The target is a subunit of vertebrate cytochrome c oxidase, the last enzyme of the mitochondrial respiratory chain. The site spans several helices and the C-terminal loop, mixing charged side chains with aromatic ones. The binder is an antibody Fv.

Target sequence: MAEDIKAKLENYRTAPFDARFPNQNQTRNCWSNYLDYHRCQKALDAKGVDNTPCDWYKRVYKSLCPMSWIEKWDDQREAGTFPGKI

Starting design: VH: QVQLVESGGGVVRPGRSLRLSCAASGFTLGQYDMNWVRQAPGKGLEWVAYIVSKFGITYYRDSVKGRFTISRDDSKNTLYLQMNSLRTEDTAVYYCARAEIEVNPGGVPSEIMDVWGLGTTVTVSS VL: DIVMTQSPLSLSVTPGEPASISCRSSQSVVKSDGNSFLDWYLQKPGHSPQLLIYLASNRYSGVPDRFSGSGSGTEYTLKISRVEAEDVGVYYCMQNLEYRDTFGQGTKLEIK

Here is the predicted structure of the unmutated complex.
């Protein structure tokens, strides 16, 4: 299960970051990796397995996302007002 | 070219089952969140079910929960809607639709449905 | 459920003239951050729905600037400043505040 999730992550990951494209693609990648981190945790927690493989998504979104967006989204999840489907 | 094509609609009596298919081409279906949306005759569009990319978490409107199952087969690049215990109020054209994220200038994400199929008709009548 | 009510349900417009379509929601579609989760779609005859406006007022890529959206709270409007023949079809508003998306009943636009 955790190994299947890890393999699935490898298969769906984009190429490493390319600083030459910082605008729309980086914004979409930021959001997608933020969602994927929390979706991954929910999926692995539901199966009762170690969710540390999900940290790869967290490492990525921390690199891509403005700190202020991360803080806003974390607050929104805590308040139940987050716009993404997790 | 990106395309979605639905099939499997038909005329059935209440209580029966149907399985709808949505074949995707031009993109990898499992990398996108996907929707089923329906439109009853003379009514507006109505969201039915949602499946999350990669991880397969699913969501349903309350009126179909427990009766309908959204799923996908990544090897066939195909989305499914299994519809059990059909009711007359399920009569509609059923669309599959690809979700995409749009971010406005203020950094606000919004989920939009950017690619739709042409629909398949389900009629549930006595 | 959030009920979306459109008016008019049918609209006949002379080419070059403006058109306005209203959408009212049974409850606010504004999230706590002030953003209105309200989209507009067009379904041309024989075609799939296409997105026009998202977050109440943001034009989707490739949508002509004669289309504009406005509103807040429970009242929203789609305007076409100069209707063209290619604008015929059925217009839908949609709220996507939660996973329970709901659409209006549609407004058919025709050229007269």

Binder residues carry H: or L: for the heavy or light chain and are numbered sequentially along each, while target residues have no prefix. Every structure and binding change here is a computational prediction, not an observation.

## Mutant 1: H:33, H:59, H:107

The first mutant is H:D33->Q + H:Y59->W + H:G107->I. In the starting design, H:D33 forms a salt bridge with R39, H:Y59 hydrogen-bonds to K42 and the I86 backbone, and H:G107 grazes W69 and K72.

This variant is expected to bind far more weakly than the start, which stays the current lead. It cannot be placed reliably on the target. Losing both the charge facing R39 and the tyrosine hydroxyl is a plausible cause.

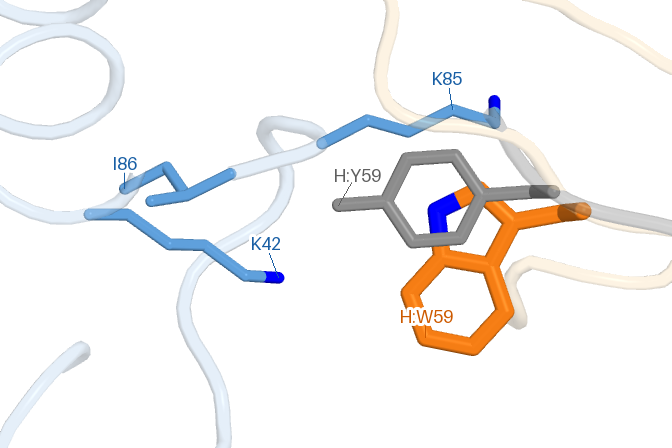
H:Y59->W laid onto the earlier pose near K42, K85 and I86, with the old side chain gray, the new one orange and target residues blue. In every panel, a dashed line is a polar contact in that particular model; the text counts only contacts that most of the models share.

## Mutant 2: H:101, H:107, L:99

Next comes H:I101->F + H:G107->N + L:Y99->T. In CDR-H3, H:I101 rests on W31 and H:G107 hardly reaches W69 and K72. In CDR-L3, L:Y99 lies against K85.

The swaps are predicted to favor complex formation, and this becomes the current lead. H:F101 contacts W31 and L35 and makes a backbone hydrogen bond to R28, H:N107 meets W69, and L:T99 keeps K85. Fuller coverage around the tryptophans may explain the gain.

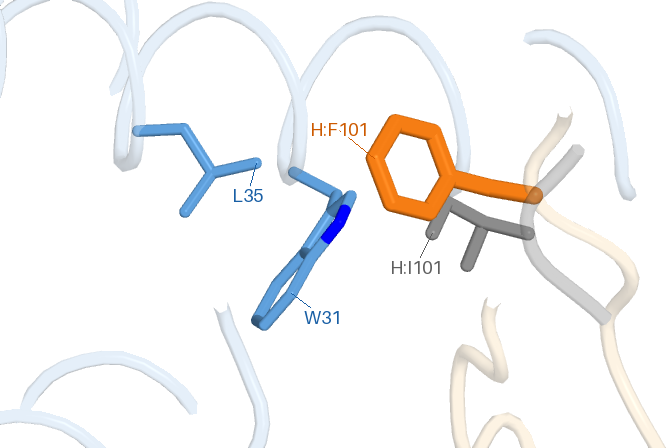
H:I101->F beside W31 and L35.

## Mutant 3: H:50, H:54, L:101

In H:Y50->M + H:K54->L + L:D101->N, the outgoing tyrosine leans on K85, while H:K54 and L:D101 form salt bridges with D36 and K85 respectively.

The change is modelled as strongly affinity-reducing and is dropped. No dependable pose emerges, but neutralizing two charged partners at once probably contributes.

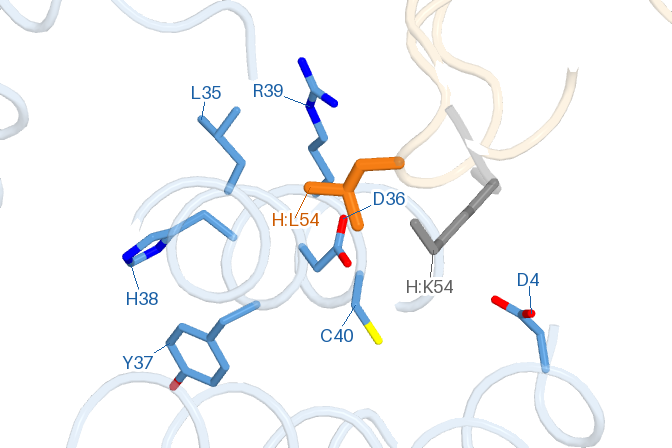
H:K54->L laid onto the earlier pose near D36, R39 and C40.

## Mutant 4: H:33, L:31, L:101

H:D33->E + L:K31->D + L:D101->L alters three charged residues. H:D33 pairs with R39 and L:D101 with K85. L:K31 hydrogen-bonds to the T81 and F82 backbone and touches T81 and P83.

The computed outcome is a loss of binding, so the current lead stands. The binder shifts: L:D31 pairs with R28, H:E33 only brushes W69, and L:L101 has no lasting contact. One new salt bridge apparently cannot repay what is given up.

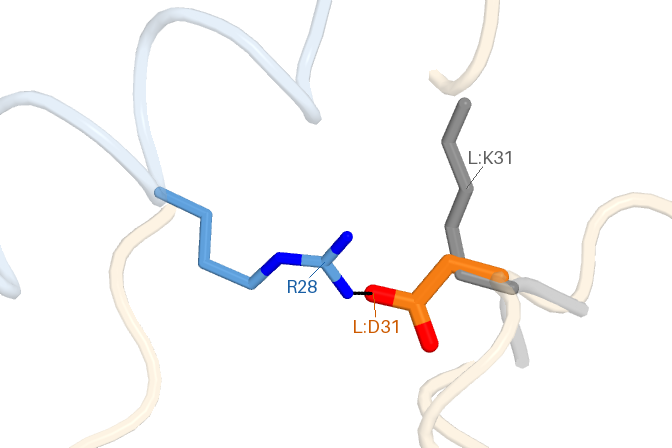
L:K31->D near R28, with the old binder laid onto the new pose.

## Mutant 5: H:101, H:103, L:99

The swaps are H:F101->I + H:V103->F + L:T99->D. H:F101 contacts R28, W31 and L35, H:V103 touches Q24 and T27 with a backbone hydrogen bond to Q24, and L:T99 sits against K85.

Predicted binding improves, making this the current lead. H:F103 spreads across T27, R28 and W31, while the restored H:I101 keeps R28 and W31. L:D99 scarcely reaches K85, though H:Y59 now contacts it. An aromatic ring suits the flat faces of arginine and tryptophan, so H:F103 is a likely contributor, although its effect is not isolated.

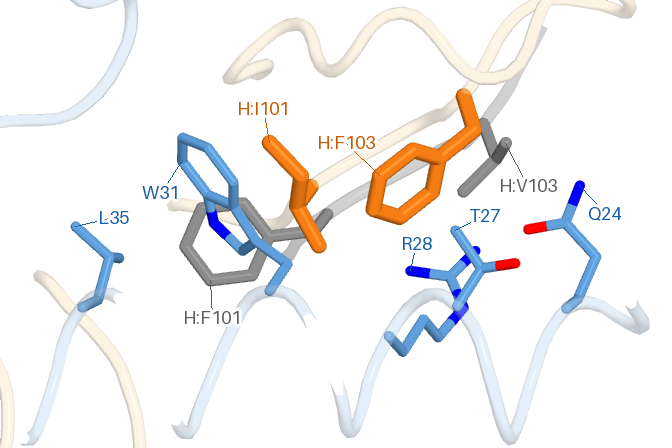
H:V103->F and H:F101->I with Q24, T27, R28, W31 and L35.

## Mutant 6: L:31, L:99

L:K31->N + L:D99->T involves only the light chain. L:K31 touches T81 and hydrogen-bonds to its backbone, and L:D99 skims K85.

This variant is expected to bind more strongly and takes over as the current lead. L:T99 settles against K85 as H:Y59 lets go of it, and L:N31 just grazes Q76 and T81. Removing a positive charge near a basic surface may help, as may threonine's packing, but the contacts give no clear answer.

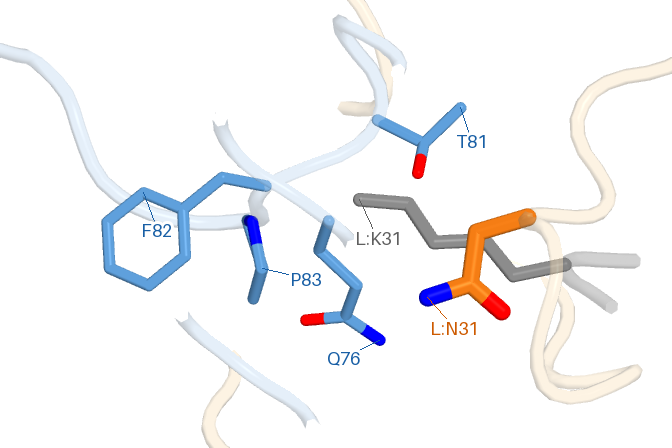
L:K31->N near Q76, T81, F82 and P83.

## Mutant 7: H:55, H:103

H:F55->I + H:F103->Y replaces two phenylalanines. H:F55, in CDR-H2, nestles among D36, R39, C40, A43 and Y57, and H:F103 covers T27, R28 and W31.

Relative to the current lead, the pair is predicted to strongly disfavor complex formation and is set aside. The bound arrangement is uncertain. Branched isoleucine may fill a flat ring's place poorly, and the added hydroxyl may be hard to accommodate.

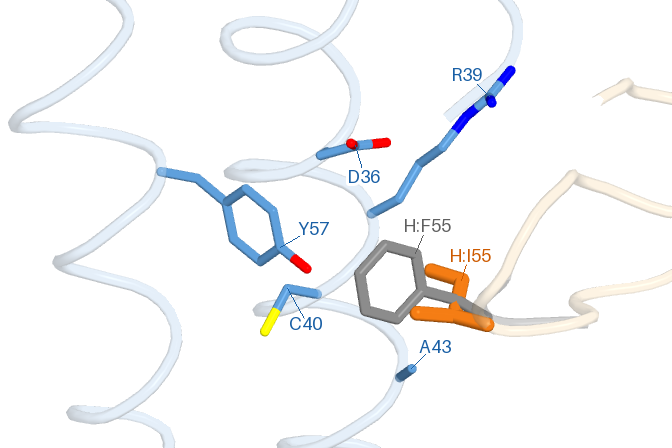
H:F55->I laid onto the earlier pose among D36, R39, C40, A43 and Y57.

## Mutant 8: H:50, H:53

Both swaps in H:Y50->L + H:S53->T fall in CDR-H2, where H:Y50 supports K85 and H:S53 hydrogen-bonds to R39.

Modelled affinity falls sharply, and neither is kept. H:L50 still touches K85, but H:T53 loses the hydrogen bond. The binder also moves, separating H:F55 from A43 and breaking the salt bridge from H:E111 to K85. These side chains may therefore help position the wider interface.

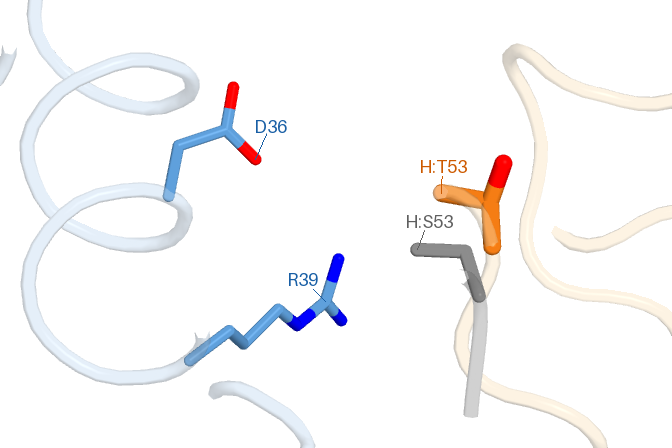
H:S53->T beside D36 and R39.

## Mutant 9: H:55, H:59, H:103

H:F55->L + H:Y59->F + H:F103->N changes the ring beside R39 and Y57, the tyrosine bonded to K42 and I86, and the ring over W31.

The predicted outcome is a large loss of binding, leaving the current lead in place. Without a trustworthy pose the cause is a guess, but two packing rings and a hydrogen-bonding hydroxyl disappear together.

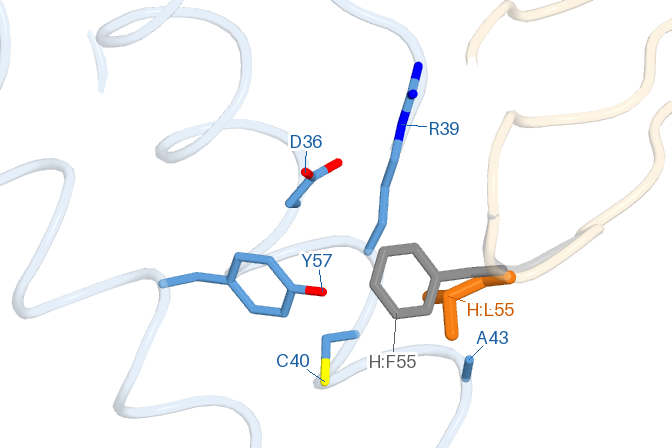
H:F55->L laid onto the earlier pose among D36, R39, C40, A43 and Y57.

## Mutant 10: H:52, H:101, L:101

H:V52->W + H:I101->Y + L:D101->Y introduces three aromatics. Beforehand, H:V52 touches R39, H:I101 contacts R28 and W31, and L:D101 pairs with K85.

Computed binding is essentially unaffected, so the current lead stays. H:W52 reaches R39, K42, K85 and I86. H:Y101 adds L35, G84 and a hydrogen bond to the K85 backbone, and L:Y101 trades the salt bridge for packing. Meanwhile H:I57 loses R39 and K42, H:Y59 loses I86, and H:K54 nears the like-charged K8. Gains and losses seem to cancel.

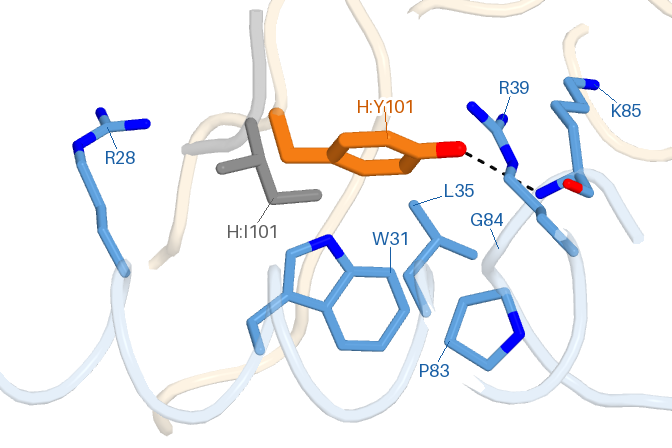
H:I101->Y with R28, W31, L35, G84 and K85.

## Mutant 11: H:33, H:52, H:107

In H:D33->E + H:V52->N + H:N107->E, the first two positions engage R39, by salt bridge and by packing, and the third rests on W69.

The variant is expected to bind far more weakly and is discarded. All three new residues keep those interactions, and only L:T99 slips off K85, so the contacts do not explain a drop this large.

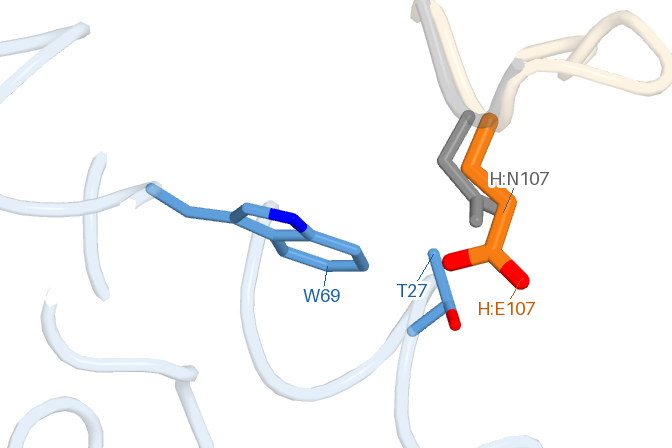
H:N107->E near T27 and W69, with the old binder laid onto the new pose.

## Mutant 12: H:55, L:32

H:F55->N + L:S32->R exchanges the ring lying against R39, C40 and Y57, along with a CDR-L1 serine that hydrogen-bonds to T81.

In the prediction, complex formation is heavily disfavored, and the current lead holds. No clear binding geometry is found. Small, polar asparagine probably cannot replace the ring's packing, and arginine may crowd the target's C-terminal loop.

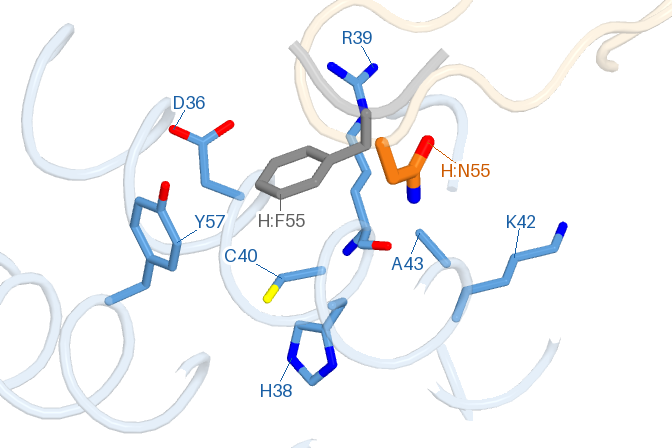
H:F55->N laid onto the earlier pose near D36, R39, C40, A43 and Y57.

## Mutant 13: H:33, H:107, L:32

H:D33->E + H:N107->E + L:S32->T revisits the salt bridge to R39, the contact with W69 and the hydrogen bond to T81.

This is a strongly affinity-reducing change in the model and is not adopted. H:E33 still pairs with R39, H:E107 keeps W69 and hydrogen-bonds to T27, and L:T32 merely brushes Q76 and T81. The two glutamates, shared with mutant 11, are the natural suspects, though their contacts reveal no fault.

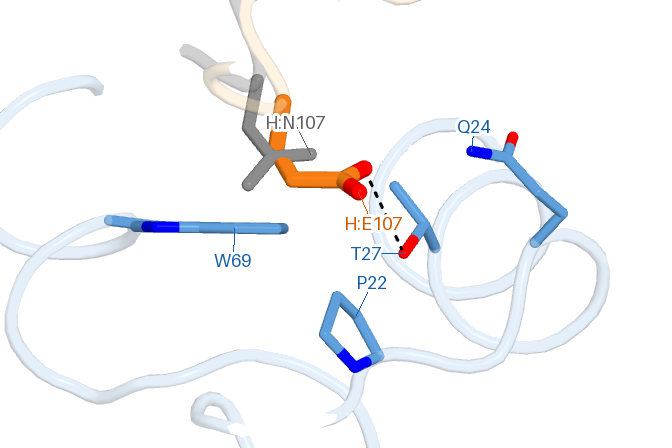
H:N107->E with P22, Q24, T27 and W69.

## Mutant 14: H:50, H:107, L:101

Next is H:Y50->W + H:N107->Q + L:D101->Y. H:Y50 and L:D101 hold K85 through packing and charge respectively, while H:N107 touches W69.

The result is a predicted loss of binding, and the current lead remains. H:W50 stays on K85 and H:Q107 on W69, with an extra hydrogen bond to T27, but L:Y101 finds no stable partner. The missing salt bridge may matter here because the added packing of mutant 10 is absent.

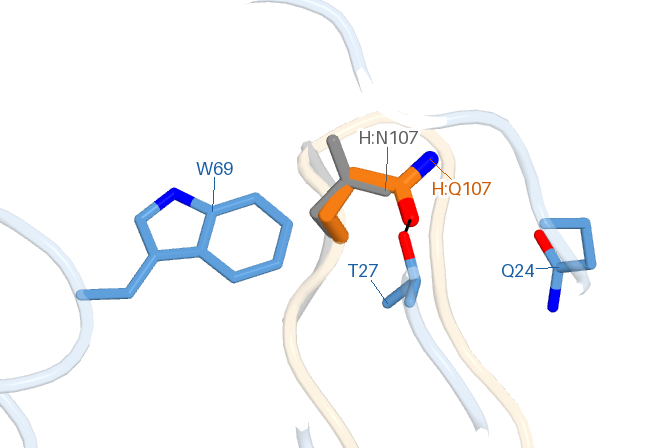
H:N107->Q with Q24, T27 and W69.

## Mutant 15: H:107, H:110, H:112

H:N107->G + H:S110->L + H:I112->G lies entirely in CDR-H3. Of the three, only H:N107 consistently touches the target, at W69.

Modelled binding suffers badly, and the swaps are dropped. None of the new residues holds a contact, and H:E111 and L:T99 both lose K85, although CDR-H2 picks up L9 and Y12. Two extra glycines may loosen the loop that positions H:E111.

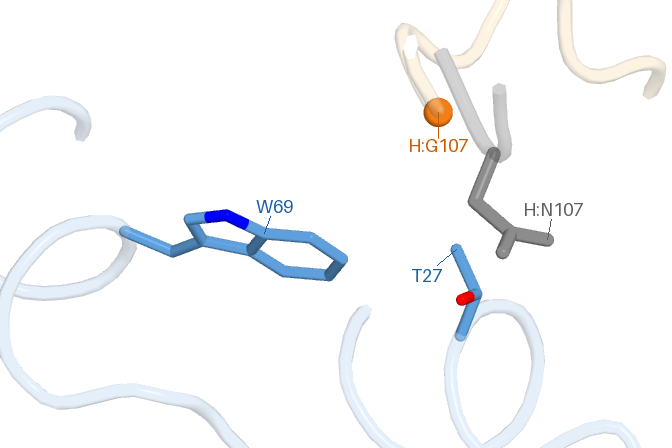
H:N107->G near T27 and W69.

## Mutant 16: H:55, H:109

H:F55->P + H:P109->V adds one proline and removes another. H:F55 sits among D36, R39, C40, A43 and Y57, and H:P109 lies against W31.

Binding is expected to be far weaker than for the current lead, which is retained. The pose is unresolved. Besides removing the phenyl ring, the swaps could reshape both loops, since proline restricts the backbone.

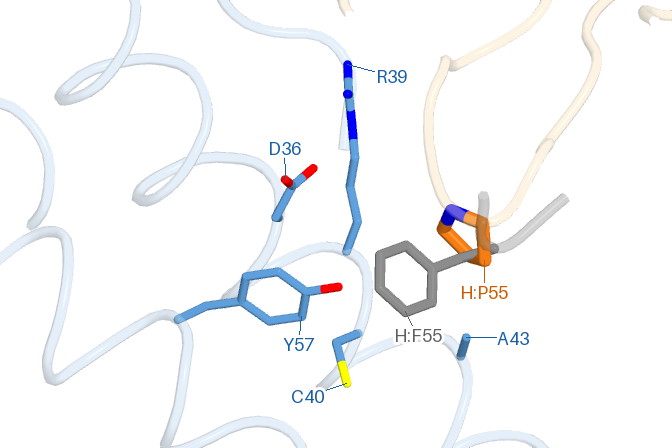
H:F55->P laid onto the earlier pose among D36, R39, C40, A43 and Y57.

## Mutant 17: H:33, H:53, H:109

In H:D33->Q + H:S53->W + H:P109->L, the aspartate and serine give R39 a salt bridge and a hydrogen bond, and the proline touches W31.

Together the swaps are predicted to strongly disfavor complex formation and are not carried forward. There is no reliable structure to inspect, but R39 loses a charged partner, and tryptophan may not fit in a serine's space.

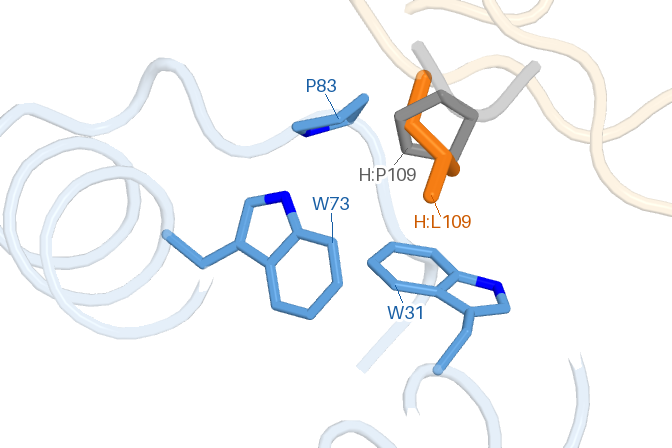
H:P109->L near W31, W73 and P83.

## What this target wants

The best design overall is mutant 6, predicted to bind far better than the start, with moderate confidence in its modelled interface. Its net swaps are H:V103->F + H:G107->N + L:K31->N + L:Y99->T.

Final sequence: VH: QVQLVESGGGVVRPGRSLRLSCAASGFTLGQYDMNWVRQAPGKGLEWVAYIVSKFGITYYRDSVKGRFTISRDDSKNTLYLQMNSLRTEDTAVYYCARAEIEFNPGNVPSEIMDVWGLGTTVTVSS VL: DIVMTQSPLSLSVTPGEPASISCRSSQSVVNSDGNSFLDWYLQKPGHSPQLLIYLASNRYSGVPDRFSGSGSGTEYTLKISRVEAEDVGVYYCMQNLETRDTFGQGTKLEIK

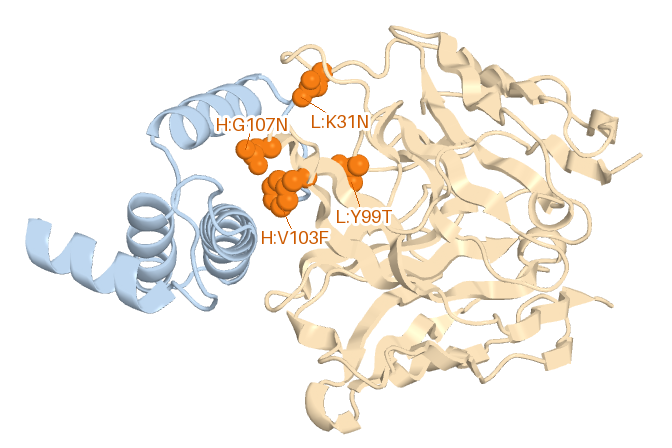
The final complex, with the target pale blue, the binder pale orange and side chains that differ from the start as orange spheres.

Every mutant combines swaps, so preferences at single positions are inferences. The predictions favor a binder that meets the target's long basic side chains with both charge and packing. R39 takes an aspartate at H:33, a small hydroxyl at H:53 and hydrophobic support from H:V52, H:F55 and H:I57. K85 takes the acids H:E111 and L:D101, flanked by H:Y50 and L:T99. Further salt bridges join H:K54 to D36, H:E100 to R28 and L:D33 to K72, while the hydroxyl-bearing H:Y59 and L:S32 bond to the C-terminal loop.

Around W31, the predictions favor a nonpolar cluster of H:I101, H:F103 and H:P109, with a neutral asparagine at H:107 against W69. Aromatics at H:52, H:101 and L:101 are tolerated together but bring no predicted gain.

They argue against replacing H:F55 or H:D33, even with a similar side chain, and against altering H:Y50, H:S53 or H:Y59 or adding glycines to CDR-H3, since every mutant that does so is predicted to bind more weakly.